A glutamate on a surface helix marked the middle of this site on 5-carboxymethyl-2-hydroxymuconate isomerase from Limnohabitans, with both chains of an antibody Fv gathered around it. Every structure and binding verdict here was computed, and none came from an experiment.

Target: MPHLIIQYTAQLDAETDMGELCQTLSDTMLAAKHPDGQAVFPIGATRVLAFATTHAVIADGSGDYAYVYLNFRVAKGRTPEMIAQVGQSLLTATQAHFAEVFAQRPIGITLQIDEGHEVFNAVHNNLHPLFNKP

Starting Fv: VH: QVQLVQSGAEVKKPGSSVKVSCKASGGSYKYSVDSWVRQAPGQGLEYLGWINAEFDVAKYNEKFKGRVTITADKSTSTAYMELSSLRSEDTAVYYCARQVFIPEENGAEWYWGQGTMVTVSS VL: DVVMTQSPLSLPVTLGQPASISCRSSQSVLTTNGGNRLYWFQQRPGQSPRRLIYKGSNRASGVPDRFSGSGSGTDFTLKISRVEAEDVGVYYCMQFLRFPYTFGQGTKLEIK

Structure prediction before any mutation:
Amino acid sequence: MPHLIIQYTAQLDAETDMGELCQTLSDTMLAAKHPDGQAVFPIGATRVLAFATTHAVIADGSGDYAYVYLNFRVAKGRTPEMIAQVGQSLLTATQAHFAEVFAQRPIGITLQIDEGHEVFNAVHNNLHPLFNKP
Amino acid sequence: QVQLVQSGAEVKKPGSSVKVSCKASGGSYKYSVDSWVRQAPGQGLEYLGWINAEFDVAKYNEKFKGRVTITADKSTSTAYMELSSLRSEDTAVYYCARQVFIPEENGAEWYWGQGTMVTVSS
Amino acid sequence: DVVMTQSPLSLPVTLGQPASISCRSSQSVLTTNGGNRLYWFQQRPGQSPRRLIYKGSNRASGVPDRFSGSGSGTDFTLKISRVEAEDVGVYYCMQFLRFPYTFGQGTKLEIK
């Protein structure tokens, strides 16, 4: 179950298009392929959700600092090499998105990928039928 | 500080293309983009786009999308701007400028090249 | 695009007298955490632009203190307290909030 959560300091909504970042990262996840050409992540299970902070203190709070925290949760079963490759692709896309912001203001990015160890996992949606072709 | 040196003036016919180079010496690519801005004779300044060479990502003013291509060669520290399907109204001085974050100001500065005159005439 | 409108477009001034240039943006350039994304540039004849004022009111390093910027949001002013011969050129405001970054039409300052 691939989902990517982005928590970011709210001033970034005026400085860049966070919706565009979500689309870019979704495209990056959907472009990931196994060696046989099969998609690594199913379309209907893929999601990127971004949340602007209501309150934030970055570093010592002494200035107007921005931050973007990306947490990508994936199910077990992919090789460490595939996870590292996906992580690098997501990081590169994020860095490219913020390249101009880095030229304008103090900002930090952290990307982490976690593998799930769910004791319980249930999925209920009508999204998968939209993308599962016979 | 970074210095930007642009290629020389060009005279071009309508319908052709021009490629202007911008070579950087000194400075760093970190936390910066190379911007392209033009100035037609007797006119104001107009932003064409920018490139970040580190990640090879560019953004274009929609007014020029489809005619302008901005690229960079990190191995030579050189950025390029190519404008195709030239018209007489594309006659202008073309500037490159490195936009750099200045920590002391919590803001941005531009280090400009000397400009490249491109004249489009028959 | 954010439209930047300068006034006047031509500004003849007597040496030693003050000059004032107005800039209005079609949208506010003030960010949520404060700070106006508004820059002033000077372009002397035959030269590349140079930055005079950053973030609405802050003088860039090396800019004489006779230059000052003021305003917020949509309305900004560049003032020169006493015009000198070296101040001849074209002055541009630029919004630096929304790409494409846009300039005013320019104000040509001339000595009478």

Numbering is sequential along each chain. HC and LC mark the binder's heavy and light chains, and residues without either label belong to the target.

At the start, that glutamate, Glu100, hydrogen-bonded to HC Trp50 and LC Tyr101. HC Phe101 lay against Ala103, Arg105 and Pro106, while CDR-L1 faced the acidic Glu15 and Asp64. Each mutant was compared with its parent, the best design up to that point.

With HC Asn106→Asp, LC Arg37→Tyr and LC Phe99→Ile, the predicted complex was about as tight as the parent's, and the parent stayed. In CDR-H3, the aspartate still rested on Pro106. In CDR-L1, the tyrosine traded a salt bridge to Glu15 and a hydrogen bond to Gln104 for hydrogen bonds to Glu15 and Arg105. Removing a positive charge beside Arg105 may have offset the loss. LC position 99 only grazed Glu100 either way.

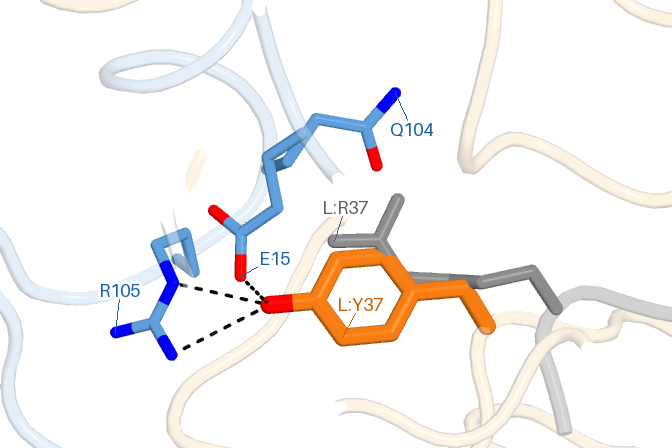
LC Arg37→Tyr, with the old side chain in gray, the new one in orange, and target Glu15, Gln104 and Arg105 in blue. In every panel, a dashed line is a polar contact in that particular model; the text goes by what most predictions agree on, which may be fewer bonds.

HC Val57→Tyr, HC Asn106→Arg and LC Asn33→Glu were flagged for a predicted affinity loss. The mutant could not be placed reliably, so its contacts were unknown. In the parent, these positions met Ala96, Pro106 and Asp64, respectively. A glutamate facing Asp64 or an arginine near Arg105 could have brought charge repulsion.

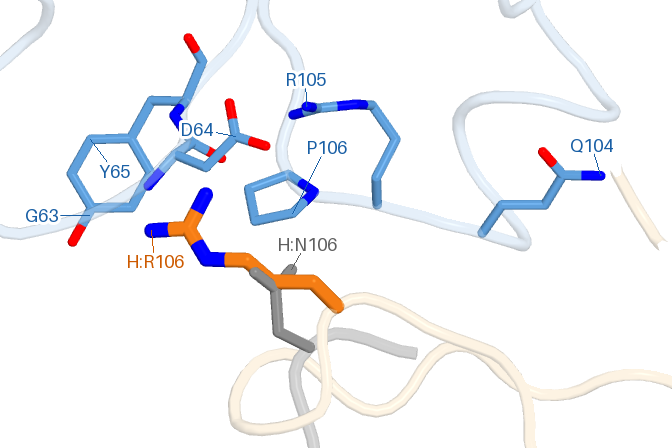
HC Asn106→Arg laid onto the parent's pose, near target Gly63 to Tyr65 and Gln104 to Pro106.

Adopting HC Phe55→Tyr, HC Phe101→Trp and LC Arg37→Asn was expected to weaken the hold on the target. No trustworthy pose emerged. Asparagine could not have kept the Glu15 salt bridge, and tryptophan may have been too bulky beside Pro106. Neither effect could be separated from the CDR-H2 change over Gln95 and Ala96.

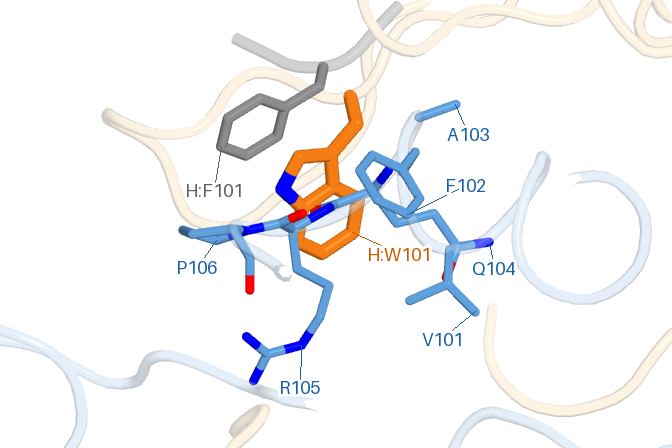
HC Phe101→Trp superimposed on the parent's pose, with target residues Val101 to Pro106.

Set against the parent, the mutant with HC Phe101→Ile and LC Asn33→Ser was inferior in predicted binding. Its placement was also uncertain. A branched isoleucine may have covered Arg105 and Pro106 less well than a flat ring, and serine may have been too short to reach Asp64.

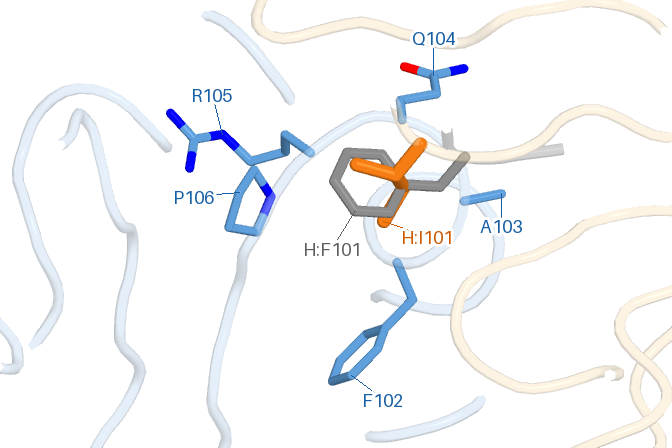
HC Phe101→Ile beside target residues Phe102 to Pro106.

The complex bearing HC Asn106→Glu and LC Tyr101→Arg was predicted to be far tighter, and this mutant became the parent. HC Asn106 had touched only Pro106, whereas the longer glutamate also lay against Tyr65 and hydrogen-bonded to it. In CDR-L3, arginine replaced the tyrosine's hydrogen bonds to Glu100 and Gln104 with a salt bridge to Glu100. LC Arg37 also gained a salt bridge to Asp64 and lost its bond to Gln104. Longer reach and better charge pairing both plausibly helped, but their shares could not be separated.

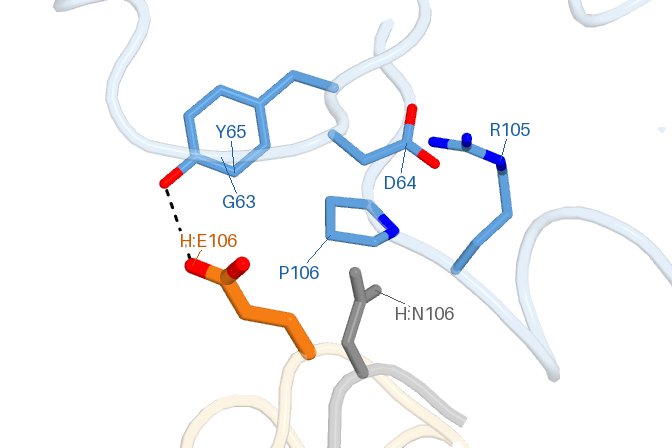
HC Asn106→Glu with target Gly63, Asp64, Tyr65, Arg105 and Pro106.

HC Val33→Ile with HC Glu106→Gly drew a flag for a large predicted affinity loss. In CDR-H1, isoleucine touched Glu100 and Ala103 just as valine had. Glycine gave up Tyr65 and only skimmed Pro106, and the backbone hydrogen bond between HC Phe101 and Ala103 disappeared. That suggested a missing side chain and a floppier CDR-H3 as the main costs.

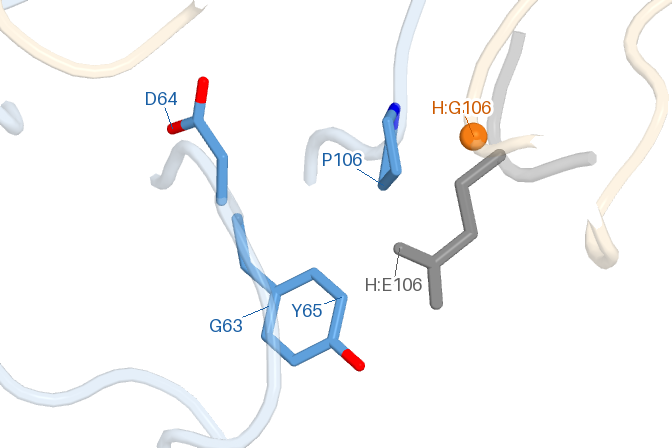
HC Glu106→Gly with target Gly63, Asp64, Tyr65 and Pro106.

With HC Trp50→His and LC Asn33→Ile, the target was expected to be held more weakly. The smaller histidine in CDR-H2 still touched Glu100 but lost the hydrogen bond to it, along with the Ala99 contact. Isoleucine, whose side chain cannot hydrogen-bond, left Asp64 for Gln11. Both target carboxylates thus lost a polar partner, a likely reason for the drop.

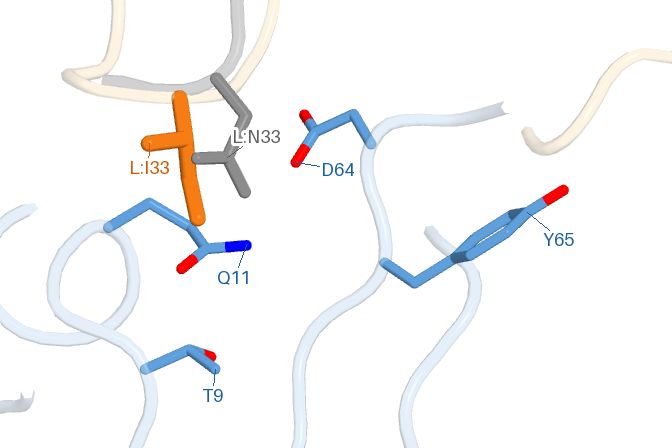
LC Asn33→Ile among target Thr9, Gln11, Asp64 and Tyr65.

The mutant carrying HC Tyr31→Asp, HC Phe101→Tyr and LC Arg101→Leu was far inferior to the parent in computed binding. It had no dependable pose. Leucine could not have supplied the Glu100 salt bridge, aspartate removed the CDR-H1 ring that had rested on Phe102, and tyrosine added a hydroxyl near Arg105 and Pro106. Any of these might have contributed.

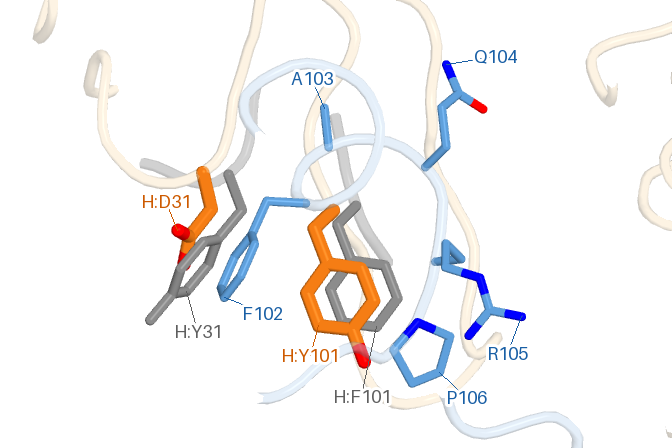
HC Phe101→Tyr and HC Tyr31→Asp alongside target Phe102 to Pro106.

HC Gln99→Val alone gave a complex predicted to be tighter, and it was carried forward. At the base of CDR-H3, glutamine had pressed against Ala103, which valine hardly reached, and LC Thr32 also lost its contact with Gln11. The contacts did not explain the gain. Perhaps a compact, β-branched residue supported the loop better.

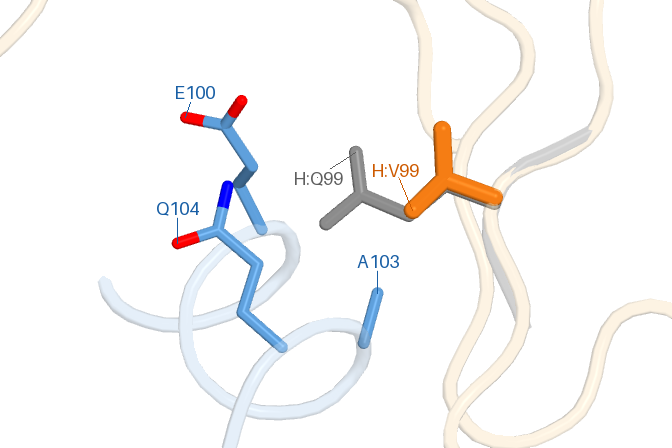
HC Gln99→Val near target Glu100, Ala103 and Gln104.

HC Ser32→Leu was flagged as making no real difference to predicted affinity and was not kept. Both residues merely brushed Ala103, although HC Trp50 lost its Ala99 contact in the mutant. This CDR-H1 position apparently offered extra hydrophobic bulk little to lean on.

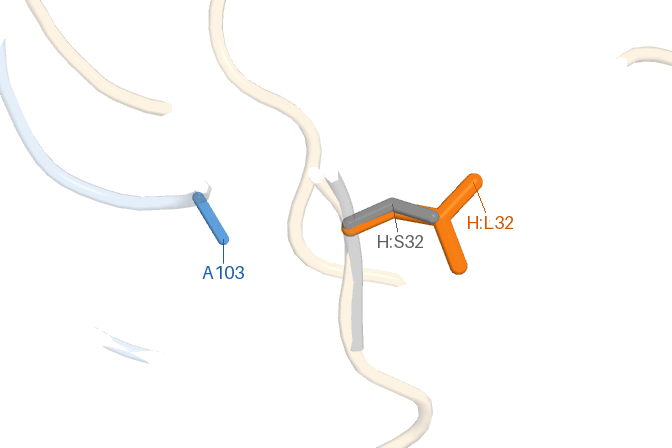
HC Ser32→Leu next to target Ala103.

Taking on HC Glu106→Asn, LC Asn33→Tyr and LC Arg98→Lys was predicted to loosen the grip greatly. HC Asn106 kept Pro106 but lost Tyr65. LC Tyr33 spread over Thr9, Gln11 and Asp64 without the hydrogen bond to Asp64, and the lysine in CDR-L3 largely withdrew from Ala14. Broader packing seemed a poor exchange for specific hydrogen bonds.

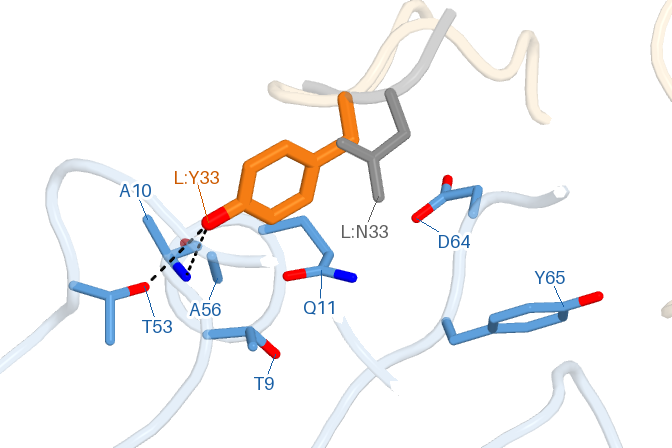
LC Asn33→Tyr with target Thr9, Gln11, Asp64, Tyr65 and their neighbours.

Compared with the parent, HC Phe101→Asp was far inferior in predicted binding. No reliable pose was found, but as a lone substitution it tied the loss to this position. The phenylalanine had covered Ala103, Arg105 and Pro106 while its backbone bonded to Ala103. Even with Arg105 nearby, a small carboxylate apparently could not replace that nonpolar surface.

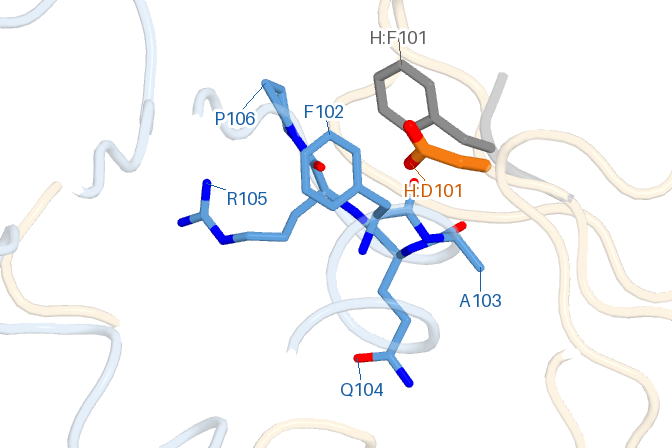
HC Phe101→Asp laid onto the parent's pose, against target Phe102 to Pro106.

The complex with HC Tyr31→Trp, HC Val33→Ser and HC Trp50→Lys was modelled as looser than the parent's. HC Trp31 kept the Phe102 contact, and lysine formed a salt bridge with Glu100 but did not cover Ala99. Serine nearly lost touch with Glu100 and Ala103. With LC Arg101 already paired to Glu100, another charge probably could not repay the lost packing.

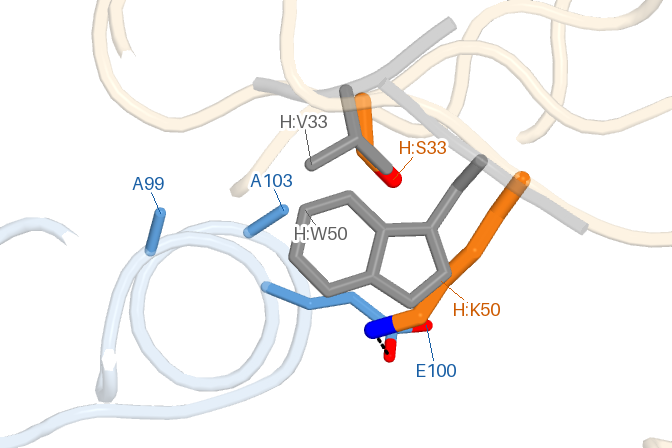
HC Trp50→Lys and HC Val33→Ser around target Ala99, Glu100 and Ala103.

HC Asn52→Ser, HC Phe55→Tyr and LC Phe96→Asn were flagged for a predicted affinity gain, and all three passed into the parent. In CDR-H2, serine drew back from Ala99, while tyrosine covered it along with Gln95 and Ala96. In CDR-L3, asparagine hydrogen-bonded to Gln104, where phenylalanine had only packed, plausibly a better match for an amide. HC Ala108 also met Gln104, although HC Trp50 lost its Ala99 contact and its hydrogen bond to Glu100. HC Phe55→Tyr had earlier appeared in a losing mutant, a reminder that a verdict on a group need not apply to each member.

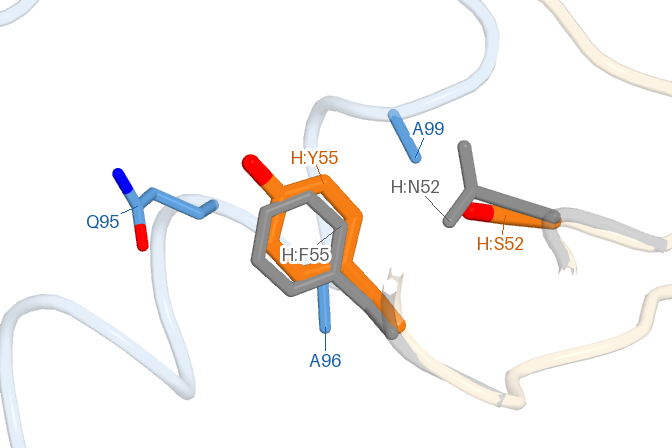
HC Phe55→Tyr and HC Asn52→Ser over target Gln95, Ala96 and Ala99.

With HC Tyr31→Val and HC Glu106→Phe in place, the expected hold on the target was weaker, so the parent stayed. Valine still touched Phe102, and phenylalanine lay on Tyr65 and Pro106, but the hydrogen bond to Tyr65 was gone. Reaching Tyr65 may not have sufficed without that bond, though the smaller residue at HC position 31 could also have mattered.

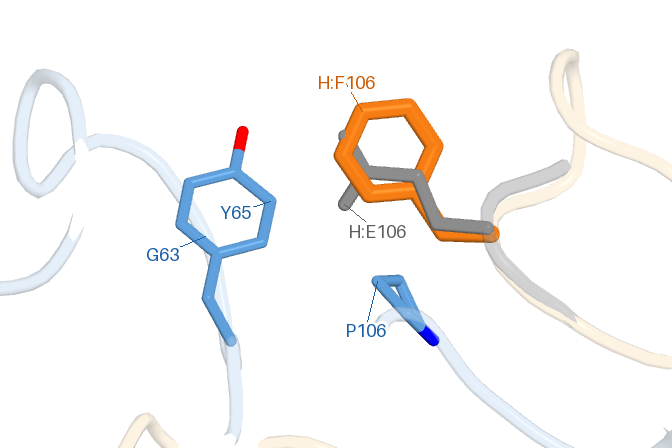
HC Glu106→Phe with target Gly63, Tyr65 and Pro106.

The best design overall carried HC Asn52→Ser, HC Phe55→Tyr, HC Gln99→Val, HC Asn106→Glu, LC Phe96→Asn and LC Tyr101→Arg. It was predicted to bind far better than the start, with a confidently modelled interface.

Final Fv: VH: QVQLVQSGAEVKKPGSSVKVSCKASGGSYKYSVDSWVRQAPGQGLEYLGWISAEYDVAKYNEKFKGRVTITADKSTSTAYMELSSLRSEDTAVYYCARVVFIPEEEGAEWYWGQGTMVTVSS VL: DVVMTQSPLSLPVTLGQPASISCRSSQSVLTTNGGNRLYWFQQRPGQSPRRLIYKGSNRASGVPDRFSGSGSGTDFTLKISRVEAEDVGVYYCMQNLRFPRTFGQGTKLEIK

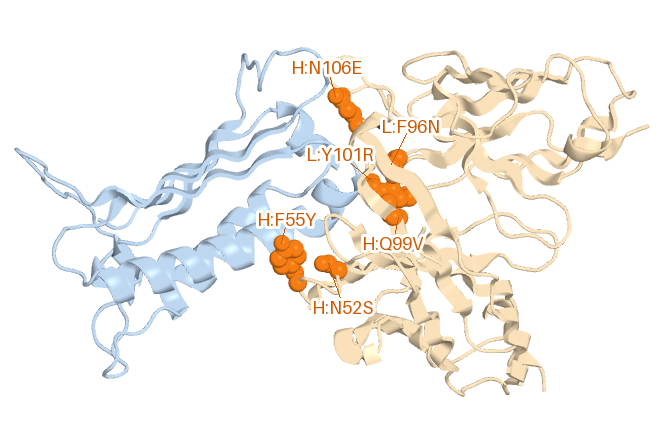
The whole final complex, with the target in pale blue, the binder in pale orange and side chains that differ from the start as orange spheres.

For this target, the predictions favored nonpolar packing along the helix and the following loop, combined with well-placed polar partners. The clearest requirement was phenylalanine at HC 101, over Ala103, Arg105 and Pro106, and valine was preferred to glutamine at nearby HC 99. The remaining preferences came from grouped substitutions and were less certain. HC Tyr31, HC Val33, HC Trp50 and HC Tyr55 covered the helix. The favored polar partners were arginine at LC 101 for Glu100, glutamate at HC 106 for Tyr65, and asparagines at LC 33 and LC 96 for Asp64 and Gln104.

The predictions argued against replacing the HC Phe101 ring, shortening HC Glu106, exchanging the hydrogen bonds to Asp64 or Tyr65 for bulk, and giving up packing around Glu100 to add another positive charge.